Q: The target is a thiolase from Pseudomonadota: MSTYLPTQLPGPQPDLDDQPFWDFCKARELRIQACADCGKLRHPPMPACPACRSMRTTWRAVPGTGTVFSFTVCHYPAHASLKDVVPYNVSVVLLDGTDDIRIVSNVIDAEPDEIAIGMRVALAWDEVADGQVLPRFRRAP

The starting minibinder is: GIYEVPIFPNYYRYVTFRQVGDDLYIVKAPEPVPVDPDKPIEIHLEDRVYRLVYDENGNPVARRI

This is the structural model for those sequences.
């Protein structure tokens, strides 16, 4: 079991709209909410399609690869458990197989100065506290 | 421009910034944005790098470096 950040750091708090996303993560599937009527992808999950306003939803599997769209290097421990792991990154990954879906995650196994906008990355699943599974990313060719 | 920037780990959370000149000003944040000169938060967007600092009124701002 690999973890990027300490297990004492609280995981996400799922809501009615994003619970299926997190359930798929537990099964190690990265699936993005799609409008069942027009096919528009959206993230984070939300009740209505931004394109056609349909409330019908489905969940599309995506390749799990992408590029770094932006990132933040934090020397400040935003939670007490992070004091010994600074600096860490928080990175926005633009997912392959989508036009514009961006997911907030971390690039693991990379020092902050090894991360660059446009860098290729691929999924690395991370089981954290309370049994949640998070999509992290590693550098990829 | 408007930028959504994640600062908090393990969350699907953004701080929303508005660009004014060379700086980014906070429009919306899910939690108070930390600023500590000895423990900087550095934001990489496009071809620019910013650092969170306090402005003259004590408000967090991202200044281009």
């Amino acid at each position: 079991m690999s973890t990027y950040l300490p297990t004492q750091l609280p995981g996400p708090q799922p809501d009615l709209d994003d619970q299926p996303f997190w359930d798929f993560c537990k099964a190690r599937e990265l699936r993005i909410q799609a409008c069942a009527d027009c096919g528009k992808l959206r993230h984070p999950p939300m009740p209505a399609c931004p394109a056609c306003r349909s409330m019908r939803t489905t969940w599309r599997a995506v390749p799990g690869t992408g590029t770094v769209f932006s990132f933040t290097v934090c020397h400040y421990p935003a939670h007490a458990s992070l004091k010994d792991v600074v600096p860490y990154n928080v990175s926005v990954v633009l997912l392959d197989g989508t036009d514009d879906i961006r997911i907030v995650s971390n690039v693991i196994d990379a020092e902050p100065d090894e991360i660059a906008i446009g860098m290729r990355v691929a999924l690395a699943w991370d089981e954290v506290a309370d049994g949640q599974v998070l999509p992290r990313f590693r550098r990829a060719p | 421009g408007i930028y959504e920037v994640p600062i908090f780990p393990n969350y699907y959370r953004y701080v929303t910034f508005r660009q004014v000149g060379d700086d980014l000003y906070i429009v919306k944040a899910p939690e108070p944005v930390p600023v500590d000169p000895d423990k900087p938060i550095e934001i990489h967007l496009e071809d620019r790098v910013y650092r969170l600092v306090y402005d003259e009124n004590g408000n967090p701002v991202a200044r281009r470096i």

How does it sit on the target?

A: Its fourth strand and the preceding loop run alongside target residues F71 to H75, joined to them by backbone hydrogen bonds, while nearby binder side chains gather around target Y76. Another binder loop, from P6 to Y14, covers a largely hydrophobic surface that includes target V90, V92 and V104. All structures and binding outcomes here are computed, with no measurements behind them.

Q: The starting design is the parent sequence until a candidate improves on it. Binder H44, in the fourth strand, rests against target F71 and pairs with its backbone. True or false: H44E would cost some binding.

A: True, binding is predicted to fall. Glutamate keeps both interactions, so the contacts alone don't explain it. An acid may suit that aromatic neighbour less well than a ring does.

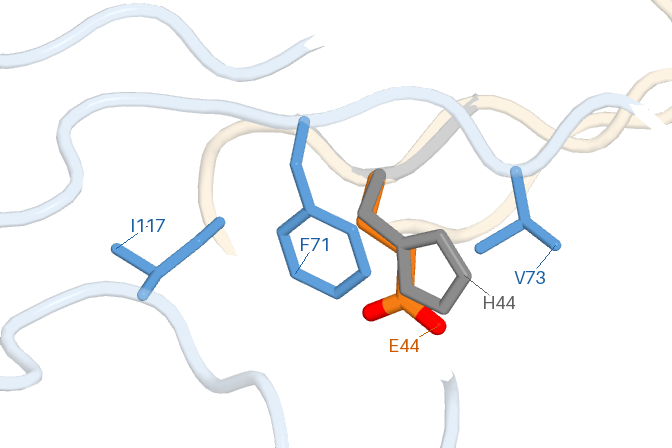
H44E near target F71, V73 and I117, with the old side chain gray, the new one orange and target residues blue. Throughout, dashed lines are the polar contacts of just the one model drawn; only those that persist from model to model count as bonds in the text.

Q: Binder loop residue I7 grazes target C74, Y88 and V90, while K39 lies against target H75 and Y76. Following I7E and K39Q, how does the candidate compare with the parent sequence?

A: It is predicted to bind far worse. E7 only brushes target A78, Q39 loses target H75, and binder Y12 leaves target P44. A charge beside a hydrophobic surface may be costly, though the substitutions aren't separated here.

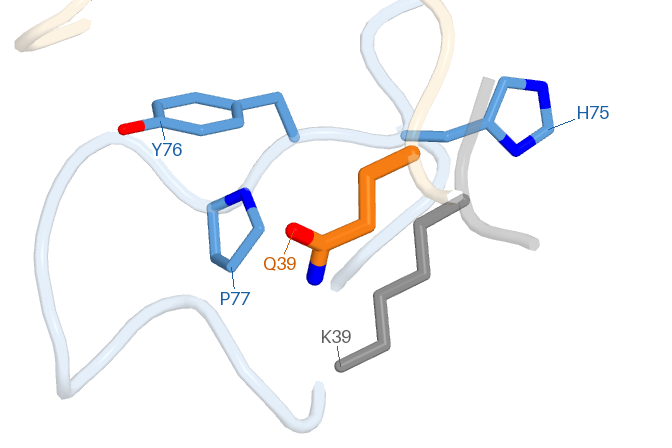
K39Q beside target H75, Y76 and P77.

Q: Binder Y12 contacts target H43, P44, I103 and V104, hydrogen bonding to H43 and the R102 backbone. Which direction does binding move with Y12S plus I7A?

A: Downward, in the prediction. S12 merely skims target P44 and V104, and A7 skims target C74. Serine probably lacks the reach for tyrosine's bonds, but I7A may contribute.

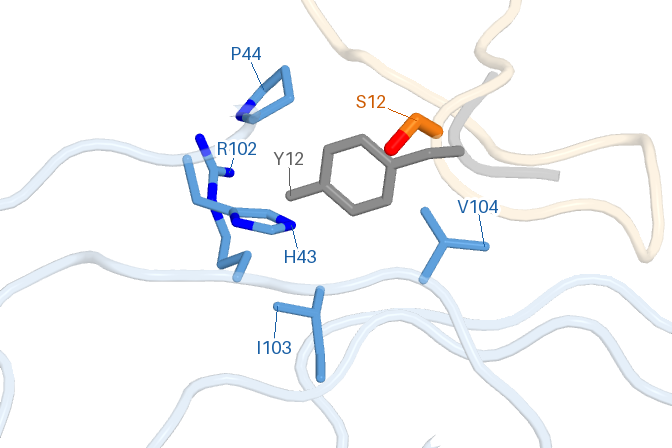
Y12S with target H43, P44, R102, I103 and V104.

Q: Back at the contact with target F71, does binder H44W weaken or strengthen the association?

A: Neither, as modelled, so histidine stays. Tryptophan keeps the F71 interactions and also reaches target V73 and I117. A larger ring seems to fit without adding anything useful.

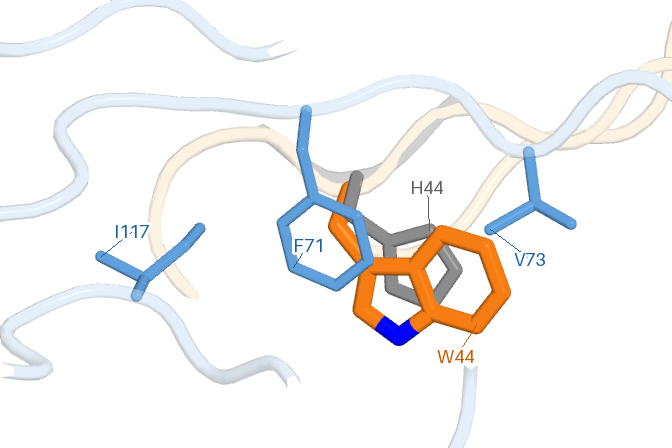
H44W with target F71, V73 and I117.

Q: Binder I43, in the fourth strand, has only marginal contact with target F71 and T72. Rate I43T as positive, negative or null for affinity.

A: Strongly negative, by prediction. The candidate cannot be placed reliably on the target, so its contacts are unknown. Isoleucine may support the binder's own fold in a way that the smaller, polar threonine cannot.

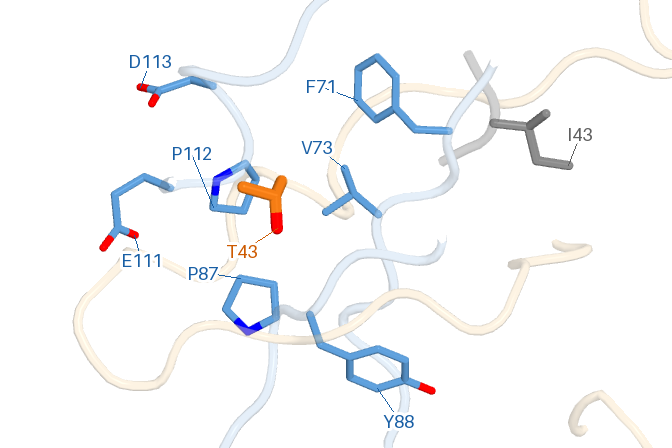
I43T, overlaid on the parent's pose, with target F71, V73, P87, Y88, E111, P112 and D113.

Q: Binder loop residue F8 grazes target A78 and V90, and Y12 bonds to target H43 and R102. Does F8R with Y12Q improve binding, or is it a liability?

A: It improves predicted binding, and both substitutions enter the parent sequence. R8 lightly touches target A78, V90 and V104. Q12 sits against target W22 and V104, hydrogen bonding to target H43 and the V104 backbone. An amide, able to donate and accept, plausibly suits that spot, but neither substitution can be credited alone.

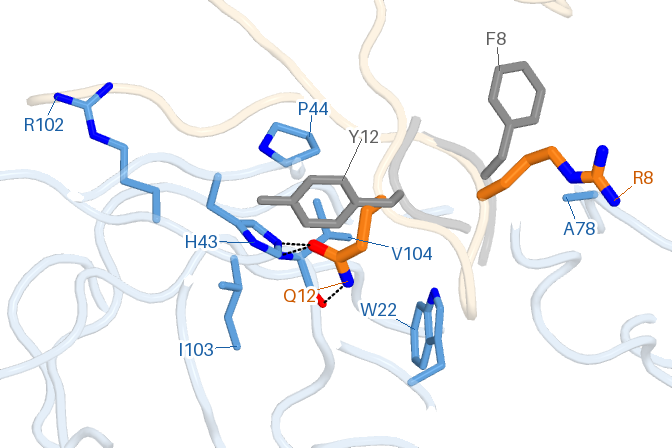
Y12Q and F8R with target W22, H43, A78, V104 and neighbours.

Q: Binder loop residue Y11 leans on target P12, and K39 on target H75 and Y76. True or false: Y11K with K39Q would cost some binding.

A: False; predicted binding is retained, and the parent sequence stands. K11 brushes target G11, Q13 and V104, while Q39 keeps both of lysine's partners. Tolerance of K39Q here suggests that I7E drove the earlier loss.

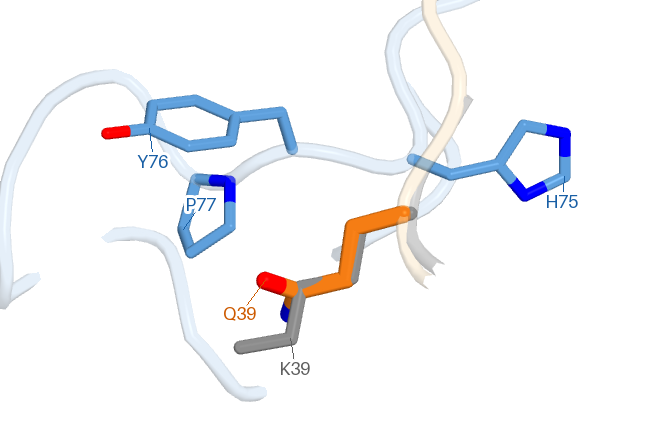
K39Q near target H75, Y76 and P77.

Q: Binder loop residue P34 meets target Y76, and H44 meets target F71. Following P34Y and H44D, how does binding compare with the parent sequence?

A: It is computed to be far worse. Y34 scarcely reaches target Y76, while D44 keeps histidine's contacts. An acid at 44 again accompanies a loss, though removing proline could also loosen its loop.

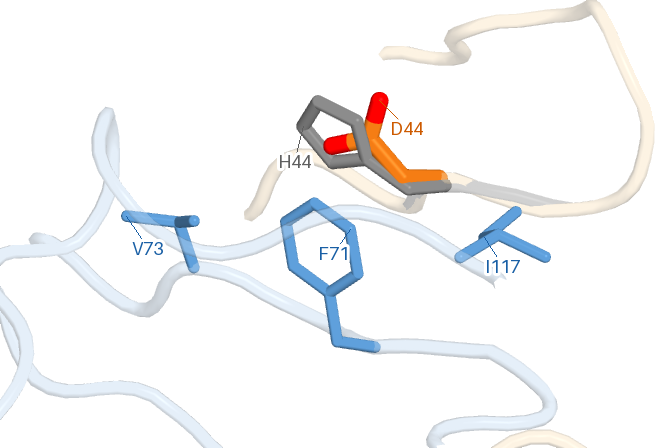
H44D with target F71, V73 and I117.

Q: Binder Q12 touches target W22 and bonds to target H43 and V104. Which direction does binding move with Q12L?

A: Sharply downward, as predicted. Leucine lies against target D18 and W22 without either hydrogen bond, and binder Y14 loses its hold on target V104. This position seems to prefer a long side chain with a polar tip.

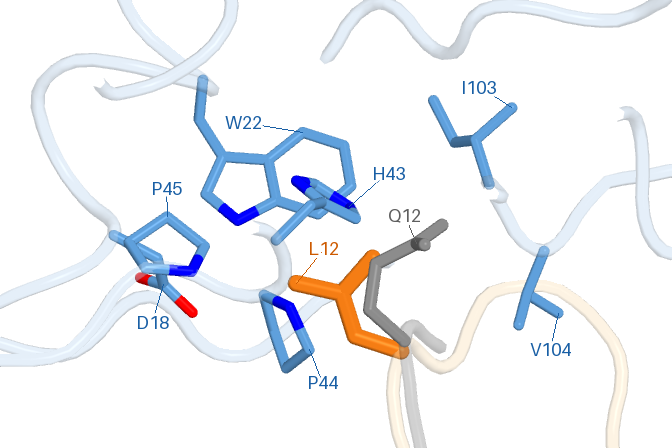
Q12L with target D18, W22, H43, V104 and neighbours.

Q: Binder P40, just before the fourth strand, rests on target H75 and pairs with its backbone. Does P40Y weaken or strengthen the association?

A: It greatly weakens the modelled association. Y40 keeps both interactions, while binder K39 loses target H75 and binder R8 gains a bond to the target A78 backbone. Those changes hardly explain the size of the drop; proline may hold the loop in shape for pairing.

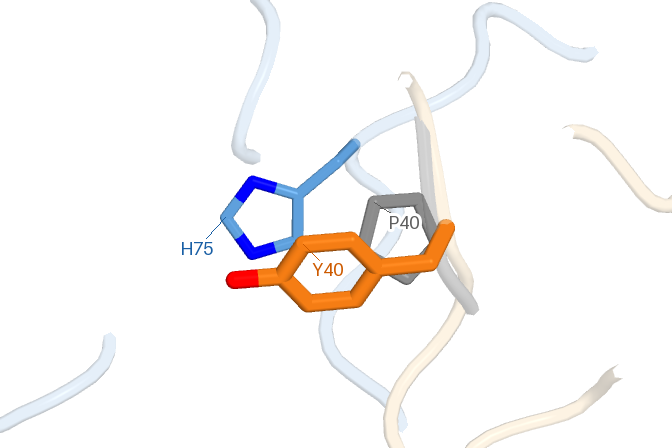
P40Y beside target H75.

Q: Binder loop residue Y14 lies against target V104. Is Y14V positive, negative or null for affinity?

A: Null is the prediction, so tyrosine stays. Valine only grazes target V104, suggesting that this contact contributes little.

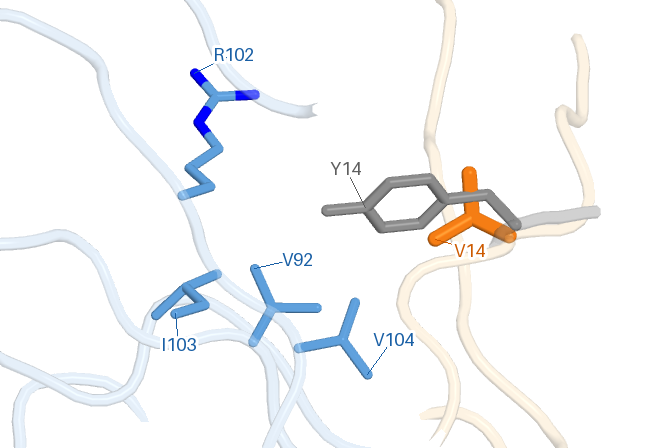
Y14V with target V92, R102, I103 and V104.

Q: Binder loop residue N10 contacts target L9 and L134, and hydrogen bonds to target R136 and the P10 backbone. Does N10L improve binding, or is it a liability?

A: Neither; it is predicted to be neutral and isn't kept. L10 just brushes target V104. Binder Y11 now meets target F21 and W22 and bonds to H43, while binder Q12 loses W22 and H43, and binder I41 loses target C74. The rearrangement may compensate for asparagine's missing bonds.

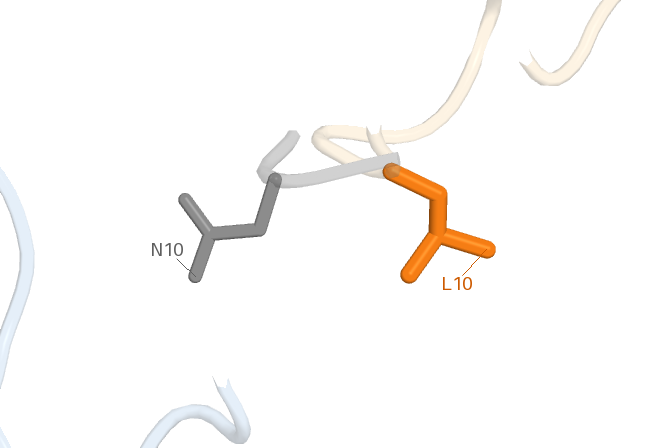
N10L, with the old binder overlaid on the new pose and no target residue close enough to draw.

Q: Binder P9 nestles among target L5, L82 and Y88, and E46, in another loop, skims target I117. True or false: P9I with E46D would cost some binding.

A: True, and the predicted loss is large. I9 contacts target L5, L9, Y88 and N106, D46 still skims I117, and binder Q12 loses target W22. Proline's fixed bend may matter more than hydrophobic bulk, although E46D could share the blame.

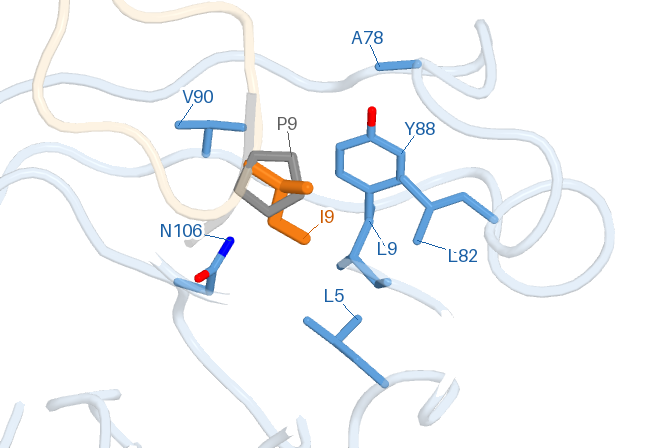
P9I with target L5, L9, L82, Y88, N106 and neighbours.

Q: P9D changes that same binder proline, and K39R changes the lysine against target H75 and Y76. How does this candidate compare with the parent sequence?

A: It is expected to bind worse. R39 adds target P77, but D9 only grazes target L5, L9, Y88 and V90. Binder N10 loses target L134 and R136, and Q12 loses target W22. Charge in a hydrophobic hollow is a likely cause, though not isolated.

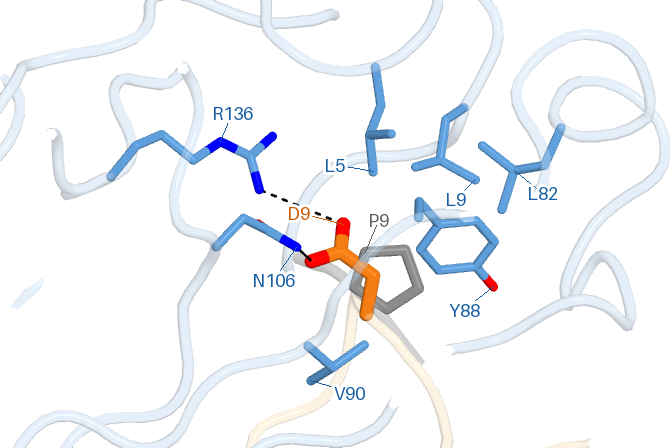
P9D with target L5, L9, L82, Y88, V90 and neighbours.

Q: Binder loop residue P6 covers target V90, V92 and V104, and its backbone bonds to target T72. Which direction does binding move with P6F?

A: Upward, in the prediction, and P6F joins the parent sequence. F6 keeps those contacts, perhaps covering the valines more fully. Binder I7 gains a backbone bond to target Y88, R8 settles against target A78, and P9 reaches target V90. Binder Q12 loses target H43 and V104, so its hydrogen bonds appear dispensable here.

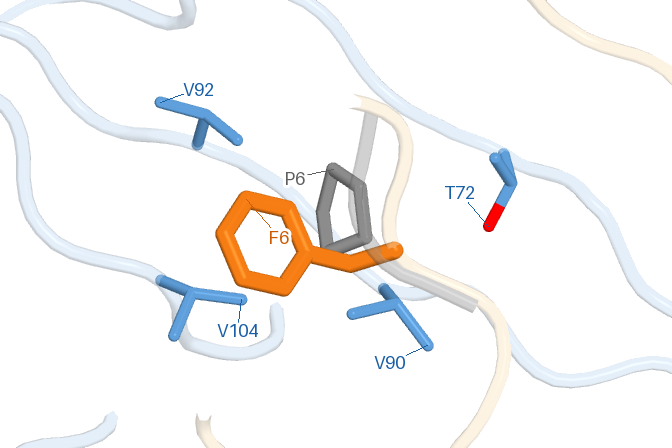
P6F with target T72, V90, V92 and V104.

Q: Binder P34 touches target Y76, and I41, in the fourth strand, touches target C74 and Y76. Does P34V with I41K weaken or strengthen the association?

A: It weakens it greatly, as modelled. V34 makes no lasting contact, K41 lies against target T72 and C74, and the binder shifts. Q12 regains its hydrogen bonds, but F6 loses target T72 and V92, and I7 loses target Y88. Giving up the packing around target Y76 may unsettle the whole interface.

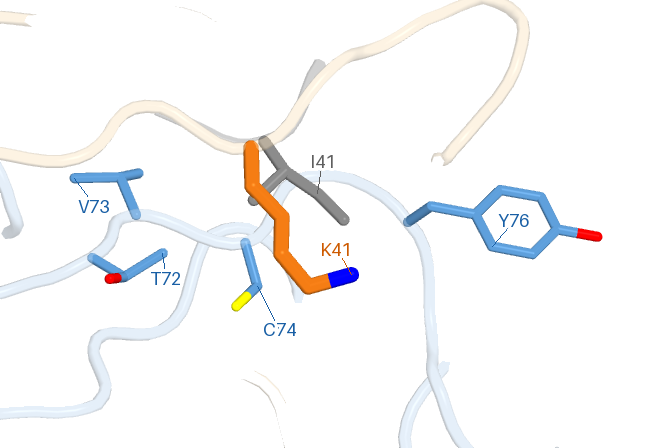
I41K with target T72, V73, C74 and Y76.

Q: Binder I7 bonds through its backbone to target Y88. N10 contacts target L9, G11 and L134 and bonds to target P10 and R136. Does I7A with N10F improve binding, or is it a liability?

A: It is a severe predicted liability. A7 only brushes target V90 and V104, F10 brushes target W22, and binder F6 loses target T72, V90 and V92. The loop seems to lose its seating, and either substitution could be responsible.

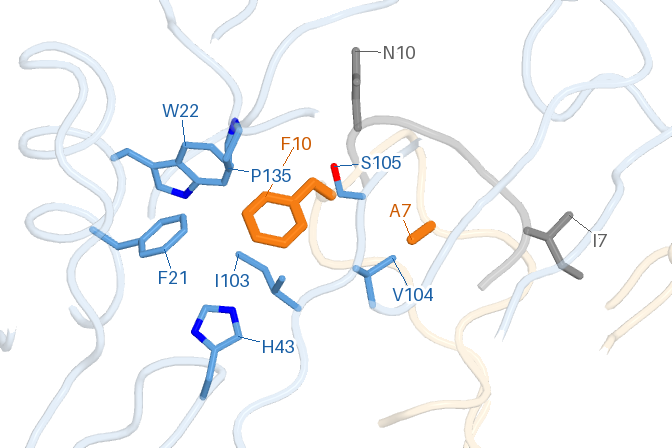
N10F and I7A with target F21, W22, H43, V104 and neighbours.

Q: Binder Q12 now rests on target W22, and K39 on target H75 and Y76. Does Q12I with K39Y help binding or hurt it?

A: It hurts predicted binding badly. Y39 keeps lysine's partners, but I12 finds no stable contact, binder P9 loses target V90, and N10 loses target G11. This echoes Q12L and suggests that aliphatic residues suit position 12 poorly, though K39Y isn't cleared.

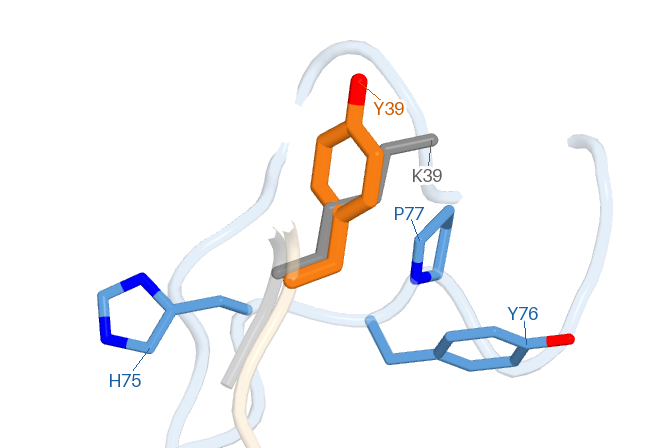
K39Y with target H75, Y76 and P77.

Q: Binder F6 covers target V90, V92 and V104 and bonds to target T72. True or false: F6Y would cost some binding.

A: False; computed binding is retained, and phenylalanine stays. Tyrosine makes the same contacts, so the ring probably does the work and the hydroxyl adds little.

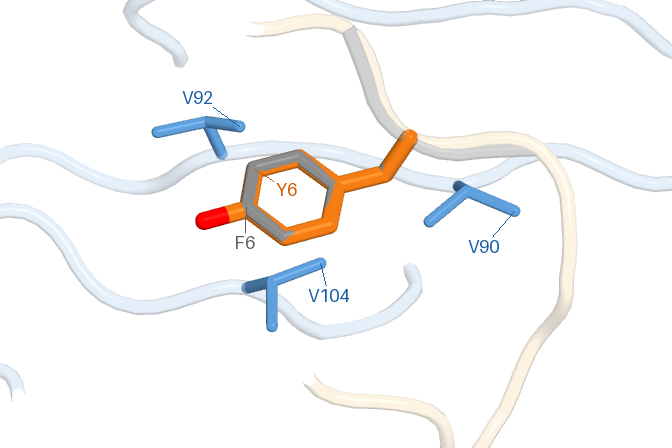
F6Y with target V90, V92 and V104.

Q: Which design is best overall?

A: The one carrying P6F, F8R and Y12Q, which has a confidently modelled interface and is predicted to bind far better than the start: GIYEVFIRPNYQRYVTFRQVGDDLYIVKAPEPVPVDPDKPIEIHLEDRVYRLVYDENGNPVARRI

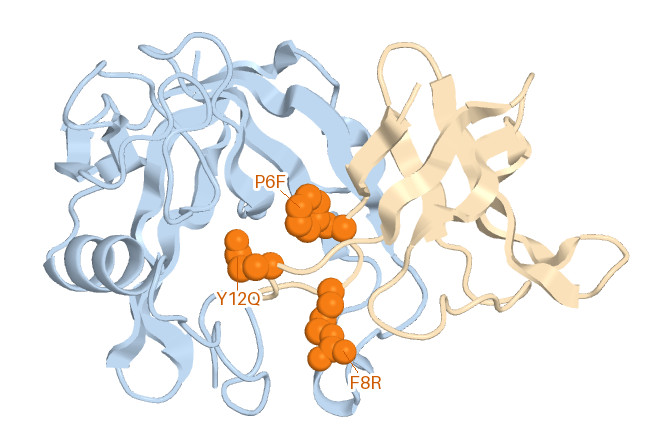
The final complex, with the target pale blue, the binder pale orange and the side chains from P6F, F8R and Y12Q as orange spheres.

Q: What does this target want from a binder?

A: The predictions favor an aromatic ring at binder position 6, over target V90, V92 and V104. In the same loop they favor keeping I7 and P9, and pairing R8 with the long, polar Q12. Binder positions 10, 11 and 14 tolerate some change.

They also favor backbone pairing from binder P40, E42 and H44 to target H75, V73 and F71, with binder P34 and I41 against target Y76 and a ring at position 44. The clearest things to avoid in the binder are leucine at 12, an acid at 44, tyrosine at 40 and threonine at 43, even though I43 hardly meets the target. Charges at 7, 9 and 41 also look unfavorable, though that evidence comes only from paired substitutions.